An antibody Fv against a cupin domain protein

An aspartate in a loop of the target, flanked by leucines, sits at the center of this binding site. The target is an (S)-ureidoglycine aminohydrolase cupin domain-containing protein from Pseudomonadota, and the binder is an antibody Fv. All structures and outcomes here come from computational prediction, and none has been measured in an experiment.

Target sequence: MTIQKFADVTTAELPSLDLPGIDALMKDFATQGTSGAPITFGMFRMSSGEPLAYDYEFDEYKLVLEGEIDVKDESGTTTTFTTGDVIQFAKGDKVVFSSASTGLAFYVAQR

Starting design: VH: EVQLVESGGGLVQPGGSLRLSCAASGYTFTSYGLHWVRQAPGKGLEWVARVEPSSGSTSYNQKFKGRFTLSVDNSKNTAYLQMNSLRAEDTAVYYCARGVHDWWGQGTLVTVSS VL: DIQMTQSPSSLSASVGDRVTITCRSSQSVTAGHMVHQLHWYQQKPGKAPKLLIYTVKRLQSGVPSRFSGSGSGTDFTLTISSLQPEDFATYFCSQYYDGISTFGQGTKVEIK

Backbone model:
Amino acid sequence: MTIQKFADVTTAELPSLDLPGIDALMKDFATQGTSGAPITFGMFRMSSGEPLAYDYEFDEYKLVLEGEIDVKDESGTTTTFTTGDVIQFAKGDKVVFSSASTGLAFYVAQR
Amino acid sequence: EVQLVESGGGLVQPGGSLRLSCAASGYTFTSYGLHWVRQAPGKGLEWVARVEPSSGSTSYNQKFKGRFTLSVDNSKNTAYLQMNSLRAEDTAVYYCARGVHDWWGQGTLVTVSS
Amino acid sequence: DIQMTQSPSSLSASVGDRVTITCRSSQSVTAGHMVHQLHWYQQKPGKAPKLLIYTVKRLQSGVPSRFSGSGSGTDFTLTISSLQPEDFATYFCSQYYDGISTFGQGTKVEIK
């Protein structure tokens, strides 16, 4: 049987990343696929605090489910994503996550 | 001005129990996981356990499975490490630390000896 | 279980030397992880450890710029560009993933 339910992921308790001054929660829930093309989904919450810098080594989409997530790109441009918005990240992107309040996103990544 | 203060260390016989406390102040207690890390005399650092204060969710080093229980009292900004069935090899300084691991307490010594 | 192996276990150096310490993880820190939680700590005798570098290369507030971190995958390096008297200490790497933290065994840096 290959169909599997992951219940209540949008309300699951997420562990802190525990990084200095950074209020971010994240959990990978499952990874599937062949060794050359794995796919992982999970949940990410970014809240106000120190920003989270991140260097992508894989492709990813985030769908914002609640609130707002700010993403600053290498040009220094910050874009705010709110409920219903999808964020595309490509391998090689260097970004900074922040939020003026809090934002929750579902993500799917090739990793 | 973040402060983490461990207490409850001391001398205990093998097979005994001890409860350590970590009192936190100077930050929002529920914003970070709270960890216990120990160091035996002359040895390196060994991670023991983590609690997420908001949910009470815990993670443990499998080496201590079933003997150590980590909990929190959010009304007191305090985490507790209950250690049971203590052995001589559990002799160490026990630190509490915020997150990974930008603030550390000064440690409390646990000595397990006959 | 993830294993973290540091090299060397100890080294002797003089003030002004460039010092390099390596840390190897038994599992990739970068593959399948959104955040590369590889951290470095300094510990002096009788003191609690102090965070130096978090997420491979980010300098903790108040840490001198002579400290730097690099690496990817399973192999990571802490570099001290010009060793100072206060840098004689034991250094630990760690990896943190999914609520679990693992330390390397430590590298003692001693005065020559």

Binder residues carry HC (heavy chain) or LC (light chain), and residues without a prefix belong to the target. Numbering is sequential along each chain and follows no antibody scheme.

That aspartate is Asp18. In the starting model it forms a salt bridge with HC Arg50 and hydrogen bonds with HC His35, LC Tyr96 and the backbones of HC Gly33 and HC Val100. Nearby, LC CDR1 reaches a patch on the target's strands that includes Met26, Phe44 and Tyr54. Each step mutates the parent sequence, meaning the best design so far, and is compared with it.

Step 1. LC Q60L replaces a CDR2 glutamine that only grazes Pro20. The mutation is predicted to be advantageous and enters the parent sequence. The leucine packs against Pro20, while LC His33 gains contact with Arg111 and LC Met34 with Leu17 and Leu52. A nonpolar side chain probably makes a better neighbor for the proline ring than an amide does.

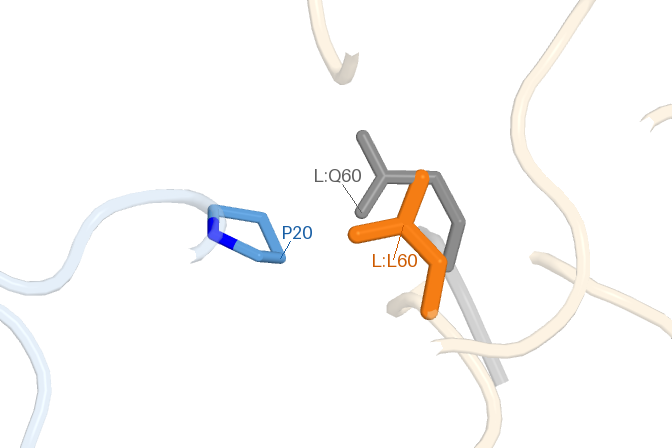
LC Q60L beside Pro20, with the old side chain in gray, the new one in orange and target residues in blue. Each close-up shows one of several predicted models, with close polar atoms joined by dashes; only those that persist from model to model count as bonds in the text.

Step 2. HC Y32R is paired with LC M34D. The tyrosine lies against Asp18 and Gly21 and hydrogen bonds to the Gly21 and Ile22 backbone; the methionine packs on Leu17, Met26, Leu52 and Tyr54. Predicted affinity is far lower, and the parent stays. The arginine preserves the tyrosine's contacts. The aspartate finds a salt bridge with Lys62, but it loses both leucines and approaches the like charge of Glu60. A carboxylate in this largely nonpolar patch is a plausible cost, though either mutation could contribute.

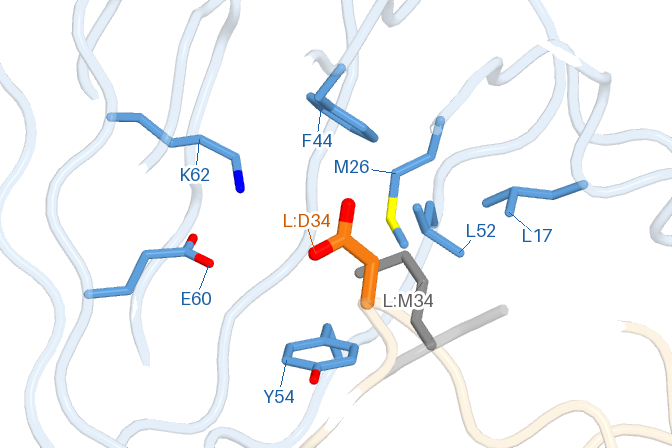
LC M34D among Leu17, Met26, Leu52, Tyr54, Glu60 and Lys62.

Step 3. HC G99D and LC G32N replace a CDR3 glycine at the fringe of Asp18 and a CDR1 glycine with no steady target contact. The calculation strongly disfavors the pair, which is dropped. No reliable bound pose emerges, so there are no new contacts to inspect. An acid beside Asp18 could be repelled, or either loop may need the flexibility of glycine.

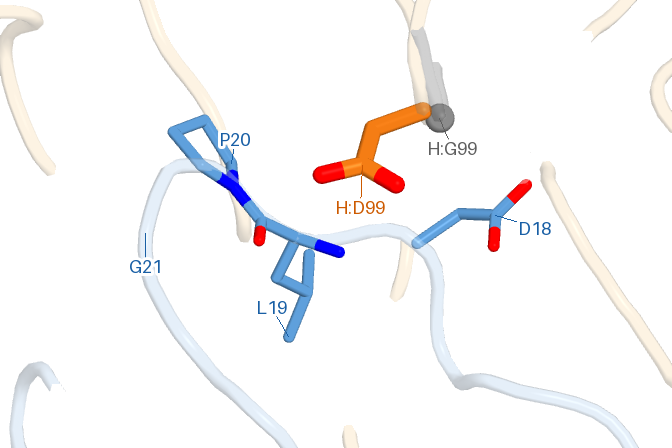
The site of HC G99D, with Asp18, Leu19, Pro20 and Gly21.

Step 4. HC V100R comes with LC Q37V. The valine packs on Asp18 and shares a backbone hydrogen bond with it, while the glutamine bonds to the Leu17 backbone and rests on Leu19. Together the mutations are predicted to be severely damaging and are discarded. The model cannot place the binder with confidence. Arginine may be too long for this spot despite its complementary charge, and valine cannot supply the glutamine's side-chain hydrogen bond.

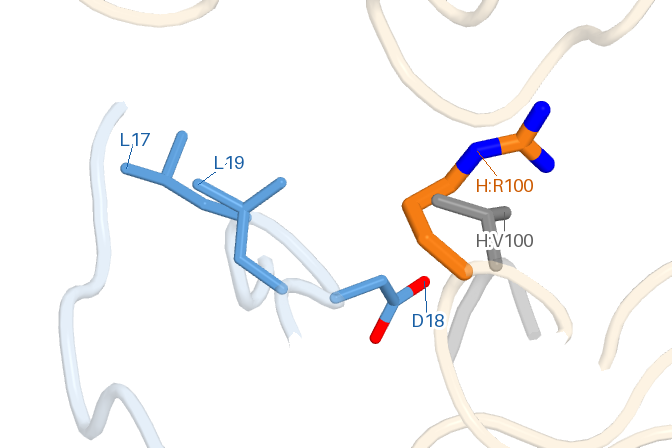
The site of HC V100R, with Leu17, Asp18 and Leu19.

Step 5. LC Y54R changes a framework tyrosine that lies against Pro20. Predicted affinity falls steeply, so the tyrosine remains. The pose is again uncertain, but this time a single mutation is responsible. Aromatic rings stack well on proline, and a flexible, charged side chain is probably a poor substitute.

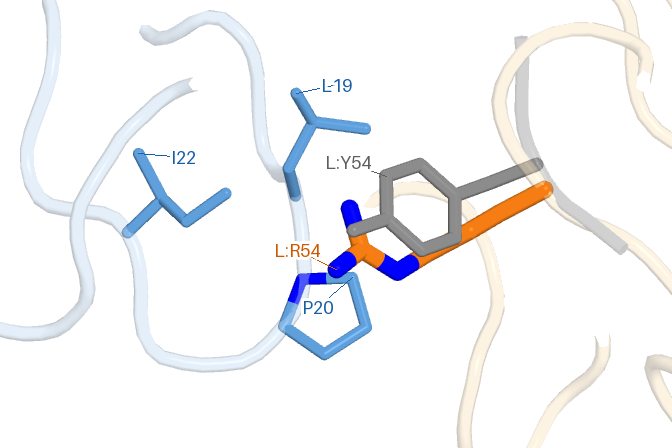
The site of LC Y54R, with Leu19, Pro20 and Ile22.

Step 6. HC G33F and HC S55H alter the glycine whose backbone bonds to Asp18 and a serine that brushes Glu13. This combination is heavily disfavored by the calculation and is set aside. It yields no trustworthy pose. I suspect that a phenyl ring crowds the approach to Asp18, although the histidine cannot be ruled out.

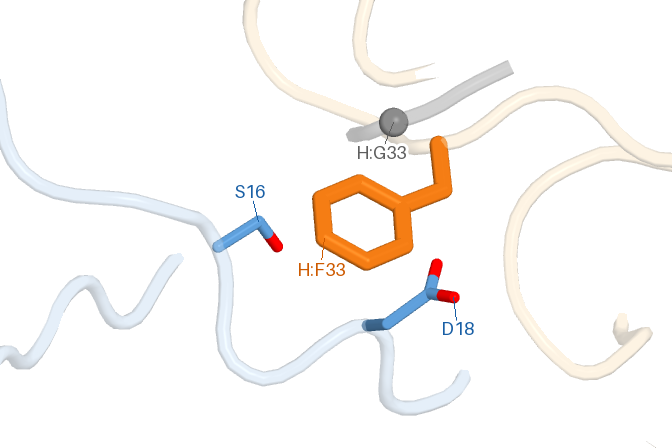
The site of HC G33F, with Ser16 and Asp18.

Step 7. HC S31T is combined with LC M34F. The serine hydrogen bonds to Asp23 and, through its backbone, to Ser16; the methionine lies on Leu17, Met26, Leu52 and Tyr54. Predicted affinity is higher, and both mutations join the parent sequence. The threonine keeps the Ser16 bond and packs on Asp23. The phenylalanine gives up the leucines but retains Met26 and Tyr54, adds Tyr56 and makes a backbone hydrogen bond to Tyr54. A ring seems well matched to this aromatic patch, but its contribution cannot be separated from the threonine's.

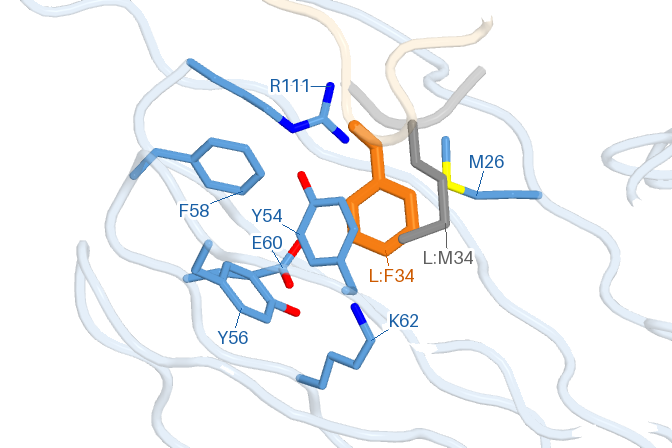
LC M34F among Met26, Tyr54, Tyr56, Phe58 and Lys62.

Step 8. HC R98W and LC G32Y replace an arginine that hardly reaches Gly21 and a glycine whose backbone now bonds to Arg111. The pair is predicted to be very damaging and goes no further. The tryptophan finds no lasting target contact, the tyrosine simply keeps the backbone bond, and HC Thr31 and HC Tyr32 lose their packing on Asp23 and Gly21, respectively. These modest changes do not explain so large a drop; the bulky rings may disturb the antibody's own loops.

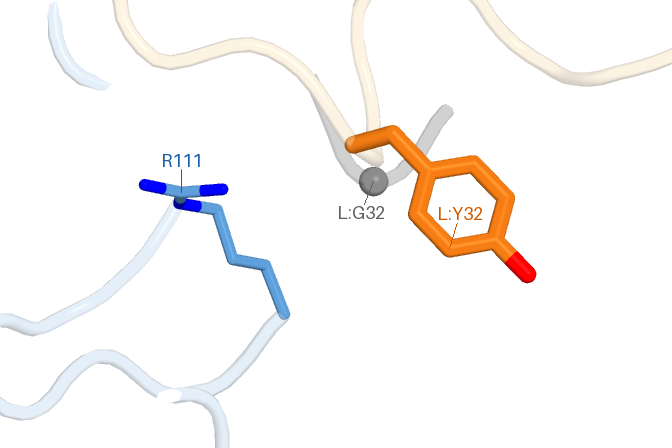
LC G32Y beside Arg111.

Step 9. HC E52L accompanies LC R58H. The glutamate packs on Pro15 and bonds to the Ser16 backbone, although it lies near the like charge of Asp18. The arginine touches Ala53 and forms a salt bridge with Asp55. The calculation strongly favors the parent, which is retained. The leucine keeps only Pro15, the histidine has no stable target contact, and HC Arg50 loses its salt bridge to Asp18. The glutamate may help position that arginine, so relieving the apparent repulsion need not be a gain.

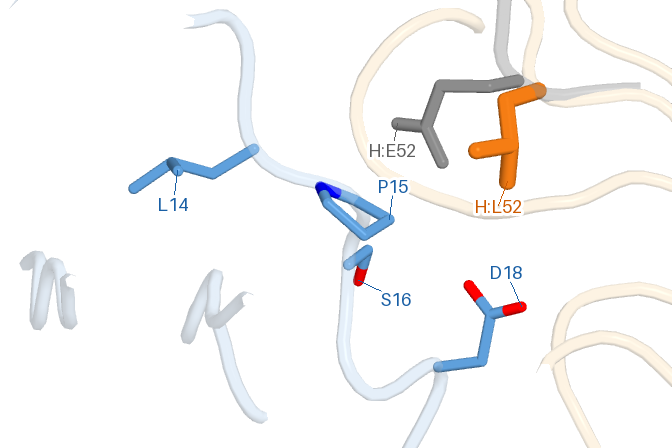
HC E52L with Leu14, Pro15, Ser16 and Asp18.

Step 10. LC Y54F removes the hydroxyl from the ring that rests on Pro20. The mutation is predicted to be tolerated, with no clear gain, and the parent keeps its tyrosine. Phenylalanine still packs on Pro20, and losses elsewhere, including the salt bridge from LC Lys57 to Asp55, have little net effect. Taken with step 5, this suggests that the ring matters and the hydroxyl is dispensable.

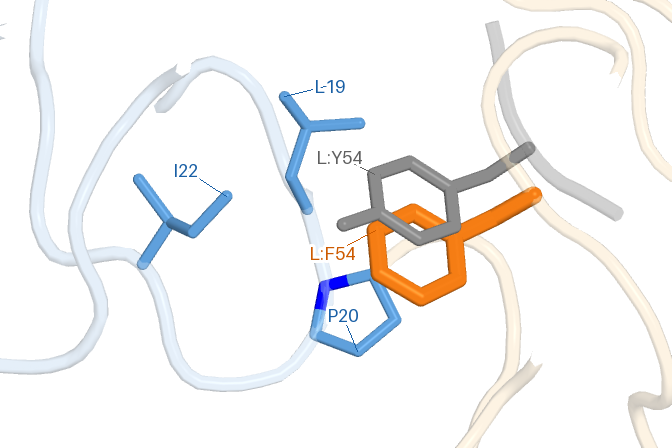
LC Y54F with Leu19, Pro20 and Ile22.

Step 11. LC Y96R and LC G99T both lie in CDR3. In the parent, the tyrosine only skims Ser16, Leu17 and Asp18, and the glycine has no consistent target contact. The calculation favors the pair, and both are carried forward. The arginine forms a salt bridge with Asp18, packs along Leu17 and Asp18, and bonds to the Ser16 and Leu17 backbone. The threonine packs on Pro15. Elsewhere, HC Val100 gains Leu19, while LC Arg58 loses its bridge to Asp55. A guanidinium group suits a carboxylate surrounded by backbone carbonyls, though the threonine may share the credit.

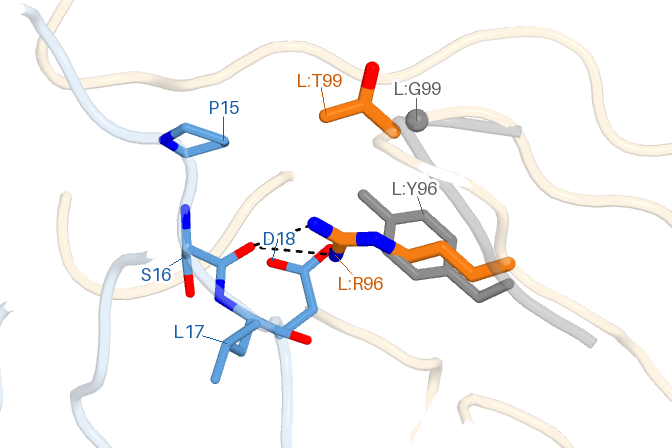
LC Y96R and LC G99T along Pro15, Ser16, Leu17 and Asp18.

Step 12. HC E52H, on its own, replaces the glutamate that touches Pro15 and bonds to the Ser16 backbone. Predicted affinity is much lower, and the glutamate stays. Histidine packs on Ser16 without making that bond. HC Thr31 also loses its bond to Ser16, LC Thr99 leaves Pro15, and LC Phe34 leaves Tyr56. Both leucine and histidine give up the glutamate's hydrogen bond, which suggests that it helps hold the target loop in register.

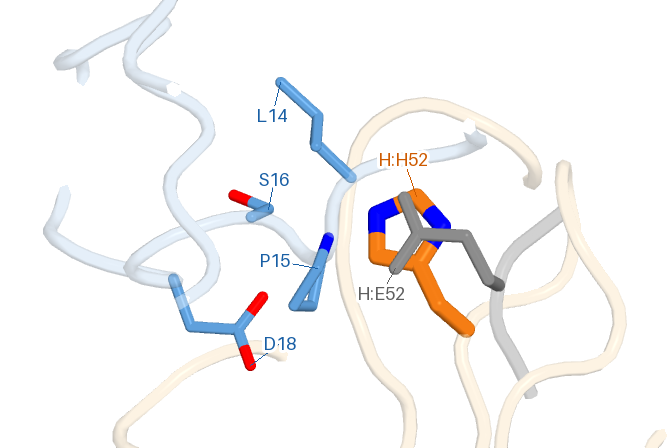
HC E52H with Leu14, Pro15, Ser16 and Asp18.

Step 13. HC G33W is made with LC F34Y. The glycine's backbone bonds to Asp18, and the phenylalanine sits against Met26, Tyr54, Tyr56 and Phe97. The outcome is a large loss of predicted affinity, and neither mutation is kept. The tryptophan retains the backbone bond and spreads over Pro15, Ser16 and Asp18, but the tyrosine leaves the aromatic patch and touches only Leu17. HC Thr31 and HC Arg50 lose their Ser16 bonds. The indole may be wedging the partners into a different arrangement.

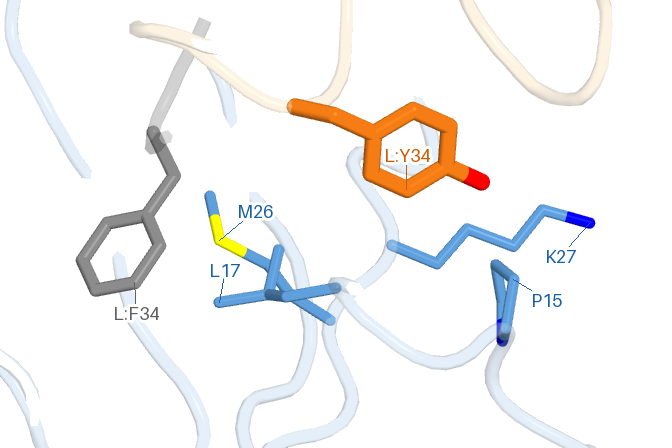
LC F34Y with Pro15, Leu17, Met26 and Lys27, showing the parent binder superposed on the mutant's pose.

Step 14. LC F34Y, at the ring contacting Met26, Tyr54, Tyr56 and Phe97, is now paired with HC D102A, at an aspartate that packs on Pro20. The pair is disfavored by the calculation, less severely than in step 13, and is not adopted. The alanine still touches Pro20. The tyrosine stays in the patch, trading Phe97 for Phe58 and Arg111 and hydrogen bonding to Lys62, so its displacement in step 13 probably involved the tryptophan. HC Tyr32 loses its contacts with Asp18 and Gly21. Which mutation carries the cost is unclear.

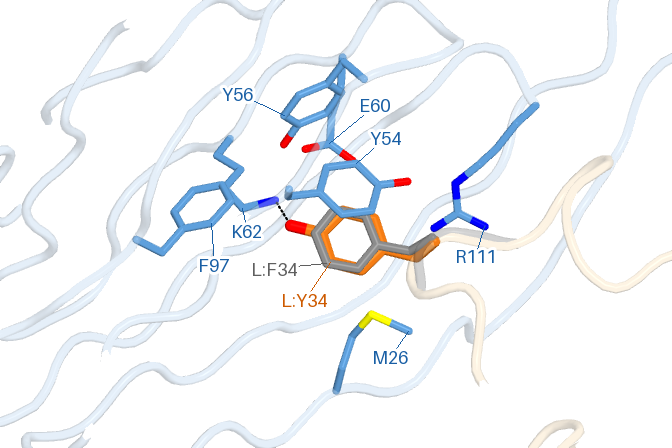
LC F34Y among Met26, Tyr54, Tyr56, Lys62, Phe97 and Arg111.

Step 15. HC T31K and HC Y32F change neighbors in CDR1. The threonine packs on Asp23 and bonds through its backbone to Ser16; the tyrosine packs on Asp18 and bonds to the Gly21 backbone. Predicted affinity is essentially unchanged, and so the parent stands. The lysine keeps the threonine's contacts and adds a salt bridge to Asp23. The phenylalanine, unable to make the hydroxyl's bond, packs on Gly21 and Ile22. A gain and a loss may cancel, or both may be small.

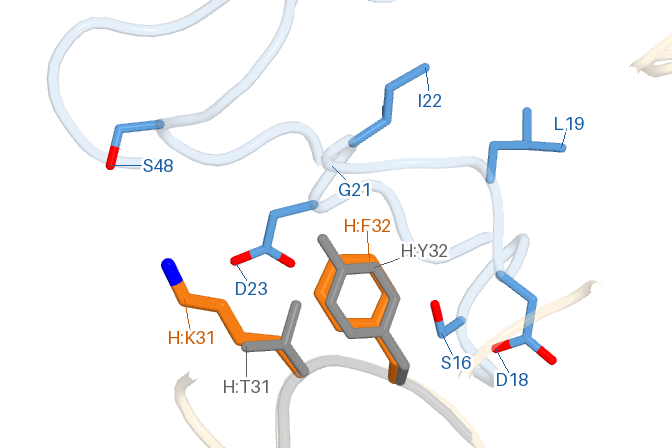
HC T31K and HC Y32F with Ser16, Asp18, Gly21, Ile22 and Asp23.

Step 16. HC G33A adds a methyl group to the glycine bonded to Asp18, while LC F34M restores methionine in place of the ring on Met26, Tyr54, Tyr56 and Phe97. The pair is predicted to be highly damaging and is rejected. The alanine loses the backbone bond and scarcely meets Asp18, and HC Thr31 and HC Tyr32 lose their bonds to the same loop. The methionine lacks the Tyr56 contact and the bond to Tyr54. Since methionine served in earlier parents, I suspect that even a methyl is too much at HC position 33, though the reversion may add to the loss.

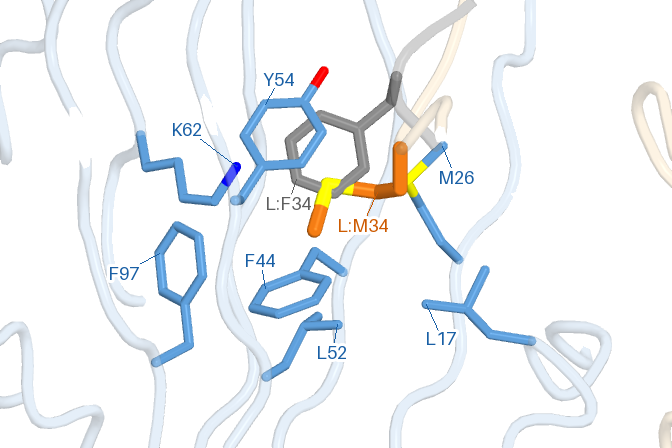
LC F34M among Leu17, Met26, Phe44, Tyr54 and Phe97.

Step 17. HC Y32R and HC H35F replace the tyrosine that contacts Asp18 and Gly21 and the histidine that hydrogen bonds to Asp18. The calculation disfavors them by a wide margin, leaving the parent in place. The arginine makes only glancing contact with the loop, and the phenylalanine presses on Asp18 without bonding to it. Swapping a polar partner of an enclosed carboxylate for a nonpolar ring is probably costly, although HC Y32R was also part of the disfavored pair in step 2.

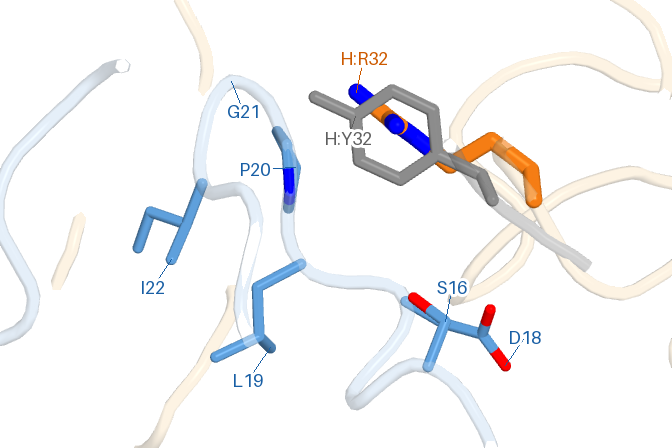
HC Y32R along Ser16, Asp18, Leu19, Pro20, Gly21 and Ile22.

Step 18. HC Y32N and HC G33Q put amides in place of the tyrosine on Asp18 and Gly21 and the glycine bonded to Asp18. Predicted affinity drops sharply, and the mutations are left behind. The asparagine only just reaches Asp18. The glutamine keeps the backbone bond, packs on Asp18 and bonds to the Ser16 backbone, but HC Arg50 loses both its Ser16 bond and its Asp18 salt bridge. The glutamine appears to compete with that arginine for space, and the missing ring may compound the problem.

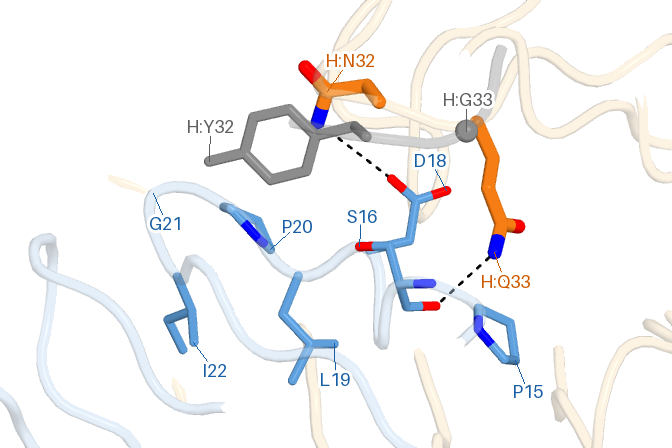
HC Y32N and HC G33Q with Pro15, Ser16, Asp18 and Gly21.

The best design overall comes from step 11 and carries HC S31T, LC M34F, LC Q60L, LC Y96R and LC G99T. Its predicted affinity is far higher than that of the starting design, and its interface is modelled with confidence.

Final design: VH: EVQLVESGGGLVQPGGSLRLSCAASGYTFTTYGLHWVRQAPGKGLEWVARVEPSSGSTSYNQKFKGRFTLSVDNSKNTAYLQMNSLRAEDTAVYYCARGVHDWWGQGTLVTVSS VL: DIQMTQSPSSLSASVGDRVTITCRSSQSVTAGHFVHQLHWYQQKPGKAPKLLIYTVKRLLSGVPSRFSGSGSGTDFTLTISSLQPEDFATYFCSQRYDTISTFGQGTKVEIK

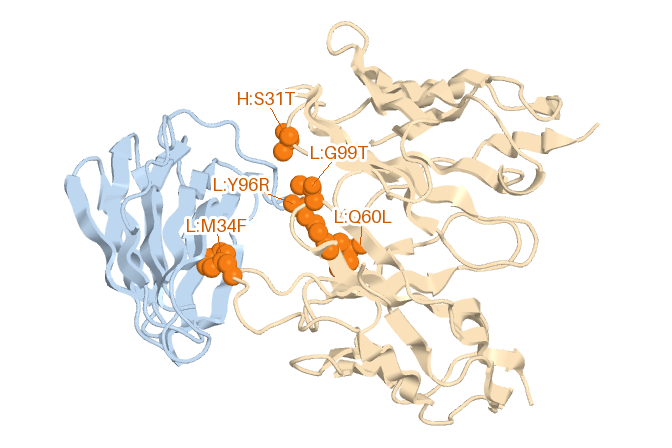
The whole final complex, with the target in pale blue, the binder in pale orange and the side chains that differ from the start as orange spheres.

The predictions favor a close, polar fit around Asp18: arginines at HC 50 and LC 96, histidine at HC 35, and backbone bonds from HC Gly33 and HC Val100. The neighboring target backbone is held by HC Glu52 at Ser16 and LC Gln37 at Leu17. Around this core, the favored designs offer nonpolar surface. Pro20 takes an aromatic ring at LC 54 and leucine at LC 60, Pro15 meets threonine at LC 99, and the patch of Met26, Tyr54, Tyr56 and Phe97 takes phenylalanine at LC 34. HC 32 fares best with tyrosine or phenylalanine, while HC 31 accepts serine, threonine or lysine.

The calculation argues against charge at LC 54 and against leucine or histidine at HC 52, with LC Y54R and HC E52H each tested alone. With less certainty, because the mutations came in pairs, it also argues against any side chain at HC 33, an acid at LC 34 or HC 99, replacing LC Gly32, and removing a hydrogen-bond partner of Asp18 without supplying another. New salt bridges at the edge of the site bring no evident predicted gain, and added contacts are not favored when they come at the expense of the network around Asp18.